# How a Nanobody Meets a Helical Face of a Fungal Integrase

One tyrosine stands out on this target, an integrase from Sordariomycetes: it is the only aromatic side chain in a site otherwise made of glutamines, charged residues and a short greasy stretch. The binder is a nanobody, which reaches the site mainly through its three variable loops, CDR1 to CDR3. Every structure and every outcome below is computed by a model, with nothing measured at the bench, so whether any of these designs really binds is unknown.

Target sequence: MAKKHNKKLAIVRQWNQYIQDGALENWQRLLKDLGLEGEFRSKNQCRKALKKIWVNIYDFLEAVKVGKPVPRFKTEAELSHYTLRTDRVFPKKHITKGSPLANLMAHIVG

Starting nanobody, the first parent sequence: QVQLVESGGGLVQVGGSLRLSCVVSGSFNPFATMGWYRQAPGKRREMVADITYDGSTKYAGSVKGRFTISRDNAKKTSYLQMNNVKPEDTGVYYCRLKGFDVYWGQGTQVTVSS

A model of the two together, with the target as the first chain:
């Protein structure tokens, strides 16, 4: 129990470090790190692009740390199944409304 | 747009010390590896030191024991402490940030004089 709780606190801290203040340039960096091409000149454009991206946040942050391609799922259902099976669920209470994470996690059981 | 700005270069006597700093600004991957590379005239740019986000370090054999890389994640800064410098340490020192992409600073000249 304490070990599992510490892992969830760690992932929240890592995400906050990654996204920093959530300014547009940090949204743009997130999209680039996810392998999305194009010009995204507003948070709304970034948000729309993220709606079709199915990625586990733990897997994403691990890939970012080692500089390896980010694994993505083809469907929300595949992501949800993987996330629940592996218990790699980002704590819902730490998801800031309107943030990039909220858009990535919109359909994932938390 | 990521910017890397080196400082602390200059003239140093053989056996002396110099500390280089590199400040990273803009939207960058904070987990990226920071490093220092150098290039002497007519030679290839070579690795001097790398430091990972979690503090693991790697050094070129020619500088091991004399140079120390460190980083301050809060200040988005890496440091290269150069001790007991030798003439062969002369060159342009470049800060490097490596995540998915690689970013370089403009370089700072280090000249070791006798």
């Amino acid at each position: 129990m304490a070990k599992k709780h510490n892992k969830k606190l760690a992932i929240v801290r890592q995400w906050n470090q990654y996204i920093q203040d959530g300014a547009l340039e940090n949204w743009q960096r997130l999209l680039k790190d996810l392998g999305l091409e194009g010009e995204f000149r507003s948070k709304n454009q970034c948000r729309k692009a993220l709606k079709k991206i199915w990625v586990n946040i733990y897997d994403f942050l691990e890939a970012v740390k080692v500089g390896k391609p980010v694994p993505r799922f083809k469907t929300e259902a595949e992501l949800s199944h993987y996330t629940l099976r592996t218990d790699r669920v980002f704590p819902k209470k730490h998801i800031t409304k309107g943030s990039p994470l909220a858009n990535l996690m919109a359909h994932i059981v938390g | 747009q990521v910017q890397l700005v080196e400082s602390g270069g200059g003239l140093v006597q053989v056996g002396g010390s110099l500390r280089l700093s590199c400040v990273v600004s803009g939207s960058f991957n904070p987990f990226a590896t920071m490093g220092w590379y150098r290039q002497a005239p007519g030679k290839r740019r070579e690795m001097v030191a790398d430091i990972t986000y979690d503090g693991s370090t790697k050094y070129a054999g020619s500088v091991k024991g004399r140079f120390t890389i460190s980083r301050d994640n809060a200040k988005k800064t890496s440091y290269l402490q150069m001790n007991n410098v030798k003439p062969e340490d002369t060159g342009v020192y470049y800060c490097r940030l490596k995540g998915f992409d690689v970013y370089w600073g403009q370089g700072t000249q280090v000249t070791v004089s006798s």

Residues are numbered sequentially along each chain. The tyrosine is target Tyr18, on a helix with Gln14 and Gln17. Glu25, Arg29, Lys32 and Asp33 lie further along the helical surface, and Val64 and Lys65 come from a separate helix. In the starting model, binder Phe31 (CDR1) lies against Tyr18, Phe100 (CDR3) covers Val64, and Asp101 (CDR3) pairs with Lys32.

## 1. Pro30Leu + Asp101Asn

This mutant changes one residue in CDR1 and one in CDR3, and is predicted to diminish binding. The parent sequence stays. In the parent, Pro30 rests on target Tyr18 and Asp101 forms a salt bridge with target Lys32. The mutant has no reliable predicted placement, so its new contacts cannot be read. Asparagine is uncharged and cannot keep that salt bridge, which may contribute, but the pair does not separate the two effects.

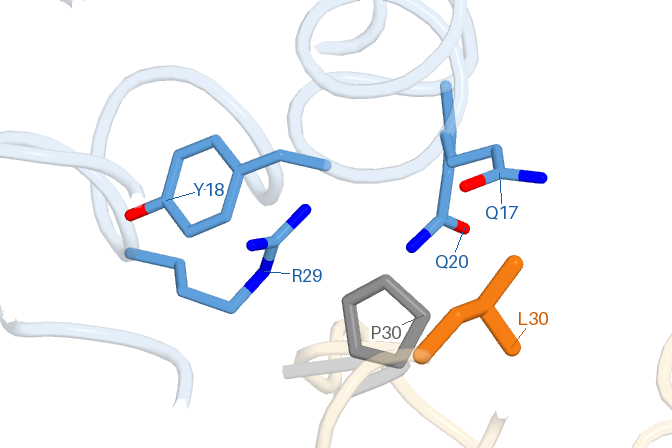
Close-up of Pro30Leu, with the old side chain gray, the new one orange, and target residues Gln17, Tyr18, Gln20 and Arg29 blue. In every panel, a dashed line is a polar contact in that particular model; only those that persist from model to model count as bonds in the text.

## 2. Ala32Ser + Val102Glu

With one substitution in CDR1 and one in CDR3, this mutant is predicted to be neutral, and the parent sequence is kept. Neither position has a lasting contact with the target before or after. Nearby, binder Tyr53 (CDR2) gives up its hydrogen bond to target Gln17 and settles against Lys65 instead. The lack of direct contact at either changed position fits the flat result.

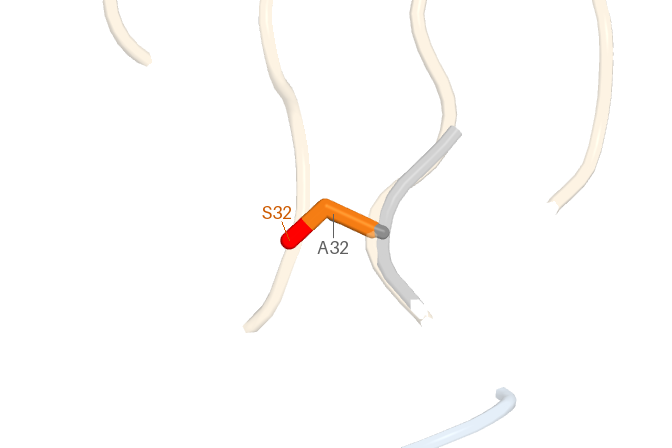
Close-up of Ala32Ser, where no target residue is close enough to be drawn.

## 3. Ser27Gly + Phe31Leu

Both substitutions fall in CDR1, and together they are predicted to be strongly deleterious; the parent sequence stands. Ser27 touches target Glu25 and hydrogen-bonds to its backbone, and also to Asn26 and Arg29. Phe31 covers Gln14, Gln17, Tyr18 and Lys65. The model gives no dependable position for the mutant. Glycine has no side chain with which to replace serine's contacts, a likely part of the loss, though leucine's share is unknown.

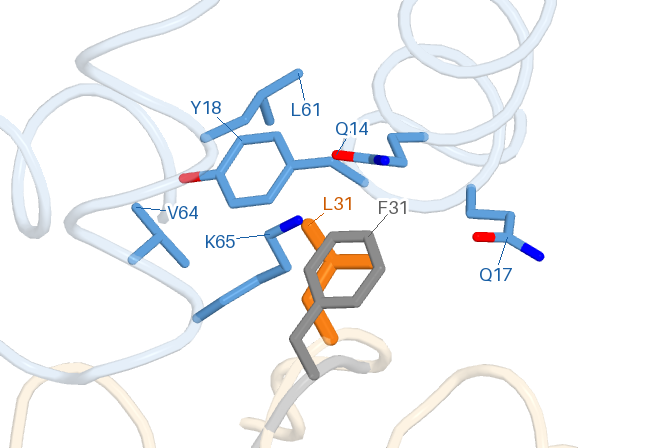
Close-up of Phe31Leu, with target residues Gln14, Gln17, Tyr18, Leu61, Val64 and Lys65.

## 4. Pro30His + Gly99Tyr

Here CDR1 and CDR3 each change once, and computed binding goes down by a large margin. The parent sequence is retained. Pro30 sits against target Tyr18, while Gly99 only grazes Gly67. The mutant's binding arrangement is left unresolved. Tyrosine is far bulkier than glycine and may crowd this close-fitting spot, but histidine changes at the same time, so neither can be blamed alone.

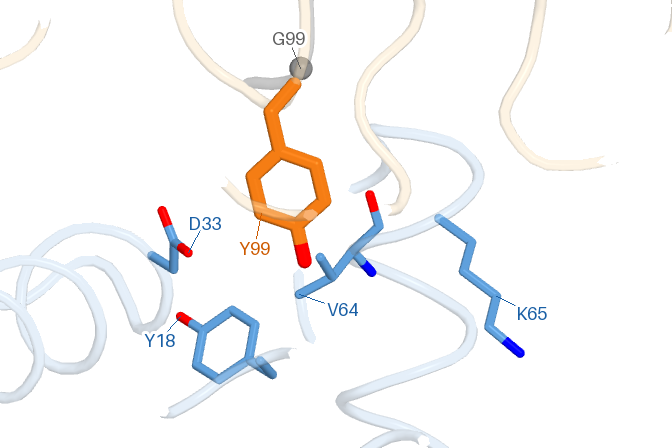
Close-up of Gly99Tyr laid onto the earlier design's pose, with target residues Tyr18, Asp33, Val64 and Lys65.

## 5. Phe100Met + Val102Glu

These two CDR3 substitutions are together predicted to be advantageous, and the mutant becomes the new parent sequence. Met100 keeps the whole neighborhood of Phe100: target Asp33, Val64, Gly67 and Lys68. Glu102, like Val102, has no settled contact. Methionine is also nonpolar, which probably lets it hold this patch, but the contacts do not show why it does better than phenylalanine. Nor does the pair isolate its effect from that of Glu102.

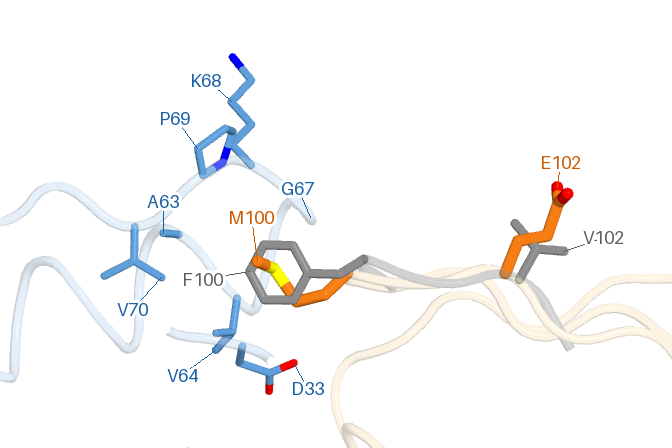
Close-up of Phe100Met and Val102Glu, with target residues Asp33, Ala63, Val64, Gly67, Lys68, Pro69 and Val70.

## 6. Ala32Ser + Met100Arg

This mutant, changed in CDR1 and CDR3, shows a large predicted loss, so the parent sequence is unchanged. Position 32 remains out of contact. Arg100 gains a salt bridge with target Asp33 and hydrogen bonds to the backbone of Lys32 and Asp33, but leaves Val64, Gly67 and Lys68. A charged side chain is a poorer match than methionine for nonpolar Val64, which plausibly outweighs the new pairing.

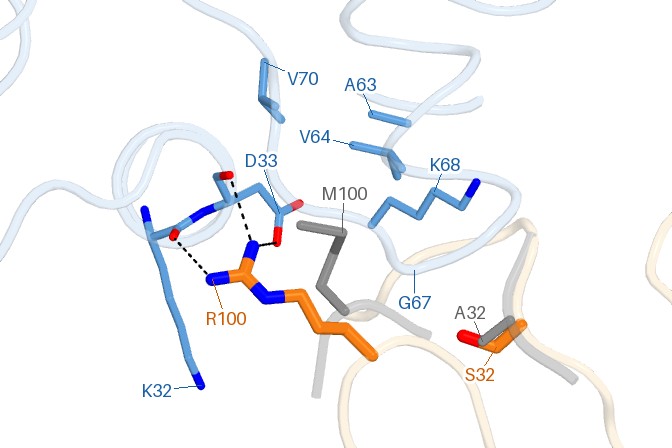
Close-up of Met100Arg and Ala32Ser, with target residues Lys32, Asp33, Ala63, Val64, Gly67, Lys68 and Val70.

## 7. Phe28Leu + Phe31Trp

Two CDR1 aromatics are replaced, and the result is predicted to boost binding; this mutant is the next parent sequence. Position 28 goes from grazing target Gln20 and Arg29 to a backbone hydrogen bond with Gln20. Trp31 keeps Gln14, Tyr18 and Lys65, leaves Gln17, and reaches Leu61 and Val64. Its broad nonpolar surface may help there. Hydrogen bonds from Asn29 to the Val64 backbone and from Tyr53 to Gln17 disappear, so the gain comes with costs.

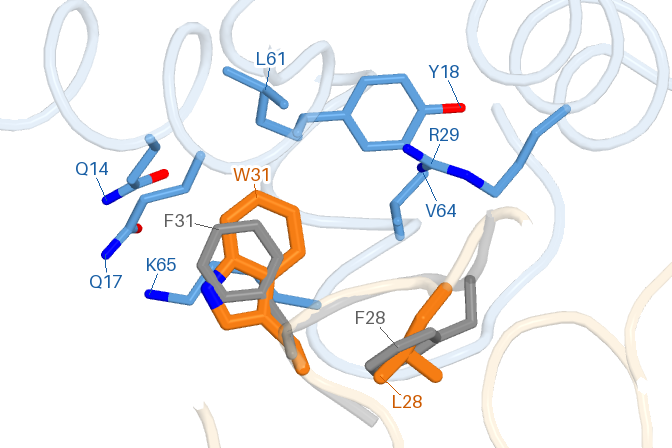
Close-up of Phe31Trp and Phe28Leu, with target residues Gln14, Gln17, Tyr18, Arg29, Leu61, Val64 and Lys65.

## 8. Trp31Phe + Tyr53Glu

Changed in CDR1 and CDR2, this mutant is predicted to be damaging, and the parent sequence carries on. Phe31 regains target Gln17 but loses Leu61 and Val64. At position 53, tyrosine and glutamate alike make only slight contact with Lys65. The contacts do not settle which substitution causes the drop.

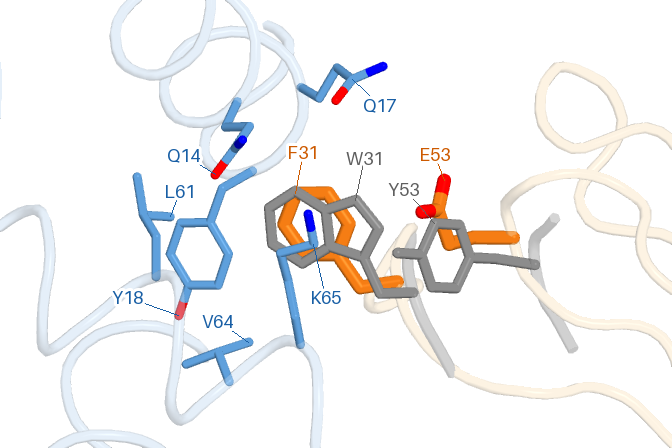
Close-up of Trp31Phe and Tyr53Glu, with target residues Gln14, Gln17, Tyr18, Leu61, Val64 and Lys65.

## 9. Trp31Leu + Asp54Glu

One CDR1 and one CDR2 substitution combine in a predicted gain, and this mutant becomes the parent sequence. Leu31 touches target Gln14, Gln17 and Tyr18, giving up Leu61, Val64 and Lys65. Asp54 has no firm contact, whereas Glu54 lies on Lys65 and forms a salt bridge with it. Glutamate's longer acidic side chain probably makes that reach possible. Asn29 also moves onto Tyr18 and Arg29, while Ser27 exchanges side-chain hydrogen bonds to Asn26 and Arg29 for a backbone one to Arg29.

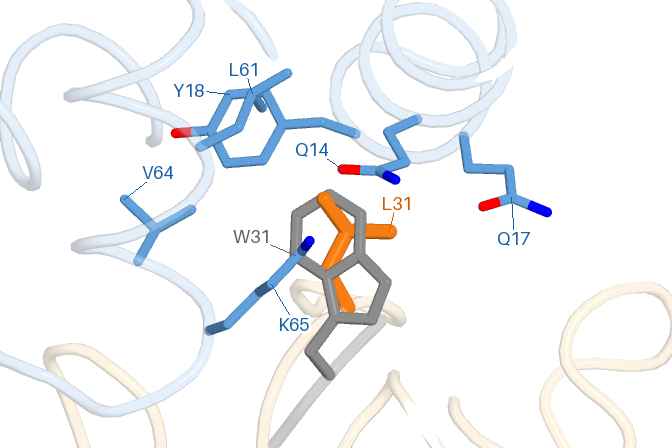
Close-up of Trp31Leu, with target residues Gln14, Gln17, Tyr18, Leu61, Val64 and Lys65.

## 10. Leu28Val + Leu31Phe

Both changes are in CDR1, and computed binding goes down sharply; the parent sequence holds. Val28 loses the backbone hydrogen bond to target Gln20. Phe31 regains Lys65 while keeping Gln14, Gln17 and Tyr18, and Ser27 recovers its side-chain hydrogen bonds. Against that, Asn29 no longer rests on Tyr18 or Arg29. These mixed changes do not clearly explain so large a loss.

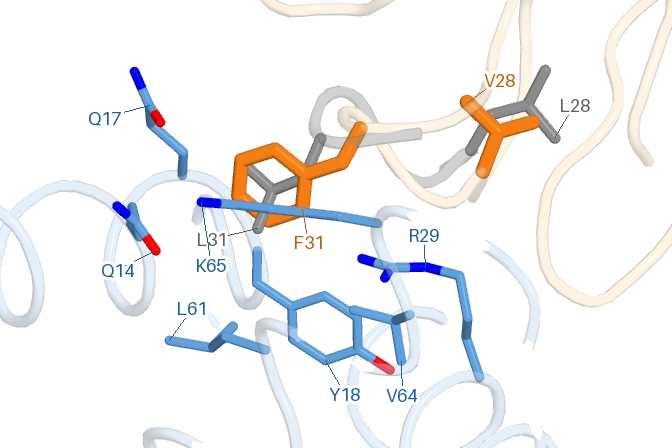
Close-up of Leu31Phe and Leu28Val, with target residues Gln14, Gln17, Tyr18, Arg29, Leu61, Val64 and Lys65.

## 11. Leu28Phe + Asp101Pro

This CDR1 and CDR3 pair is predicted to be highly deleterious, leaving the parent sequence in place. Phe28 loses the backbone hydrogen bond to target Gln20. Pro101 still lies against Lys32, but proline has no charge with which to replace aspartate's salt bridge, a likely contributor. It also removes a negative charge near Asp33, and that relief evidently does not rescue the mutant.

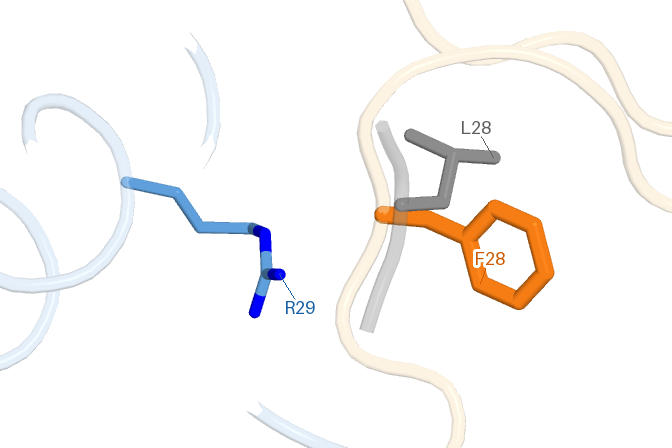
Close-up of Leu28Phe, with target residue Arg29.

## 12. Ser27Tyr + Met100Asn

With substitutions in CDR1 and CDR3, this mutant has a large predicted loss, and the parent sequence remains. Tyr27 keeps Glu25 and the backbone hydrogen bond to Arg29, and adds target Ala23. Asn100 leaves Val64, Gly67 and Lys68, with only a light touch on Lys32 and Asp33. Asparagine is shorter and more polar than methionine, which probably suits Val64 less well, though Tyr27 may also do harm.

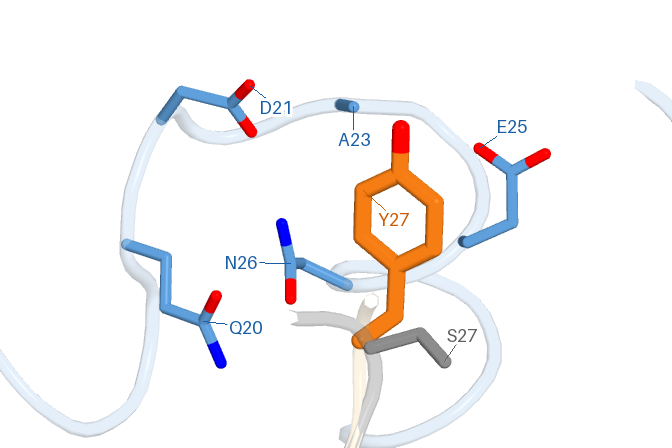
Close-up of Ser27Tyr, with target residues Gln20, Asp21, Ala23, Glu25 and Asn26.

## 13. Gly26Leu + Tyr53Phe

This mutant alters CDR1 and CDR2 and is predicted to diminish binding; the parent sequence is kept. Leu26 gains a backbone hydrogen bond to target Gln20. Phe53 still covers Gln14, Gln17 and Lys65, but without tyrosine's hydroxyl it loses the hydrogen bond to Gln17, a plausible cost. Thr33 also loses its hydrogen bond to the Lys65 backbone, so the blame is not Phe53's alone.

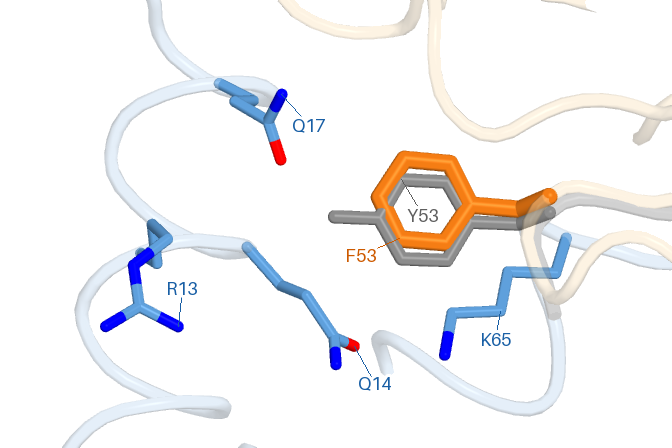
Close-up of Tyr53Phe, with target residues Arg13, Gln14, Gln17 and Lys65.

## 14. Asn29Leu + Gly99Ser

One substitution in CDR1 and one in CDR3 together are predicted to be severely damaging, and the parent sequence stays. Asn29 lies on target Tyr18 and Arg29 and hydrogen-bonds to the backbone of Val64; Gly99 skims the Val64 to Gly67 stretch. The mutant's placement is too uncertain to interpret. Leucine's side chain cannot hydrogen-bond, which may matter, but serine's part is not isolated.

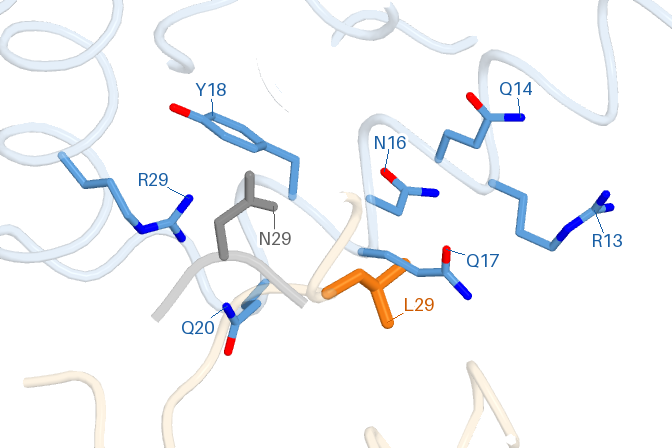
Close-up of Asn29Leu laid onto the earlier design's pose, with target residues Arg13, Gln14, Asn16, Gln17, Tyr18, Gln20 and Arg29.

## 15. Glu54Asp + Met100Arg

Changed in CDR2 and CDR3, this mutant shows a steep predicted loss, and the parent sequence is not replaced. Glu54 holds target Lys65 by a salt bridge; Met100 covers Asp33, Val64, Gly67 and Lys68. No trustworthy pose emerges for the mutant. Arginine's charge again seems a poor match for the patch around Val64, while the shorter aspartate may also give up Lys65.

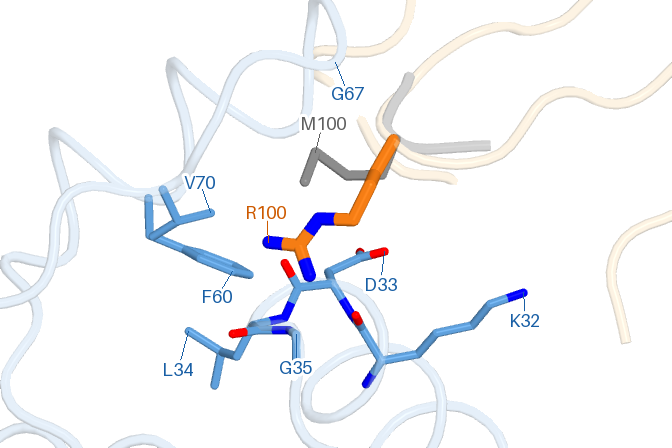
Close-up of Met100Arg laid onto the earlier design's pose, with target residues Lys32, Asp33, Leu34, Gly35, Phe60, Gly67 and Val70.

## 16. Gly26Phe + Ser27Tyr

Two neighboring CDR1 residues become large aromatics, and the pair is predicted to be strongly deleterious. The parent sequence is retained. Gly26 lightly meets target Gln20, while Ser27 touches Glu25 and makes a backbone hydrogen bond to Arg29. The model cannot place the mutant with confidence. Added bulk at two adjacent small residues may disturb this edge, but their effects are not separated.

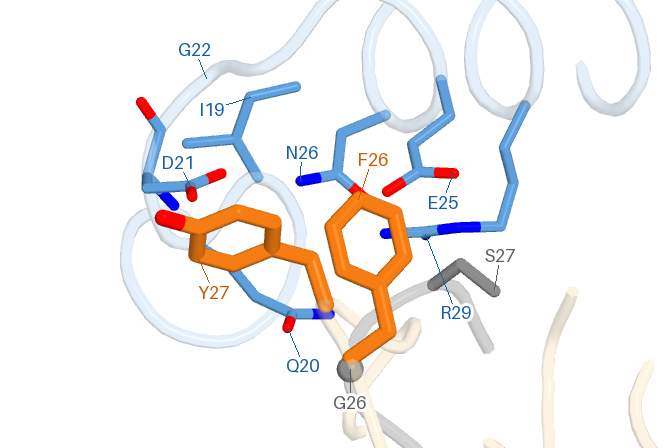
Close-up of Ser27Tyr and Gly26Phe laid onto the earlier design's pose, with target residues Ile19, Gln20, Asp21, Gly22, Glu25, Asn26 and Arg29.

## The overall best design

The best design is the mutant from trial 9. It differs from the start by Phe28Leu, Phe31Leu, Asp54Glu, Phe100Met and Val102Glu, and its predicted gain over the start is large.

Final nanobody: QVQLVESGGGLVQVGGSLRLSCVVSGSLNPLATMGWYRQAPGKRREMVADITYEGSTKYAGSVKGRFTISRDNAKKTSYLQMNNVKPEDTGVYYCRLKGMDEYWGQGTQVTVSS

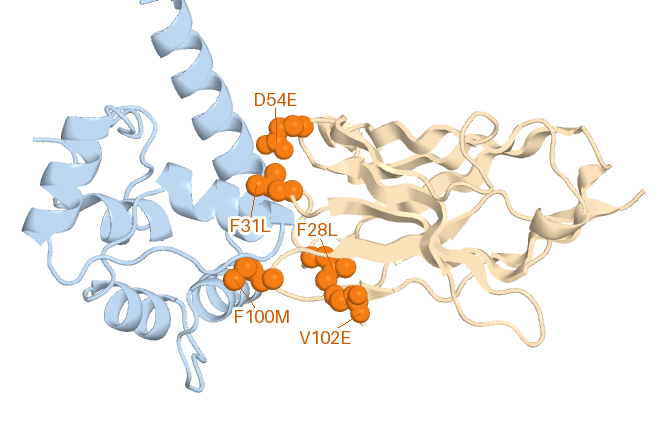
The whole final complex, with the target pale blue, the binder pale orange, and the side chains that differ from the start as orange spheres.

## What this target wants from a binder

The predictions favor a CDR1 that lies along the helix around target Tyr18. Small residues suit positions 26 and 27: every larger replacement there accompanies a loss, as does Ser27Gly, though always alongside another change. Leucine at 28 and 31 belongs to the best design. Position 31 depends on its surroundings, since leucine appears in both a losing and a winning pair, and tryptophan also appears in a winner. Pro30 and Asn29 are best kept, on evidence from paired changes only.

In CDR2, the predictions favor tyrosine at 53, able to meet Gln17 and Lys65, and glutamate at 54, long enough to pair with Lys65.

In CDR3, position 100 wants an uncharged, nonpolar side chain against Val64, with methionine favored; arginine and asparagine both accompany large losses. Asp101 is worth keeping for Lys32, despite its closeness to Asp33. Gly99 is best left small. Glu102 is carried in the best design without a visible contact, so its own value remains open.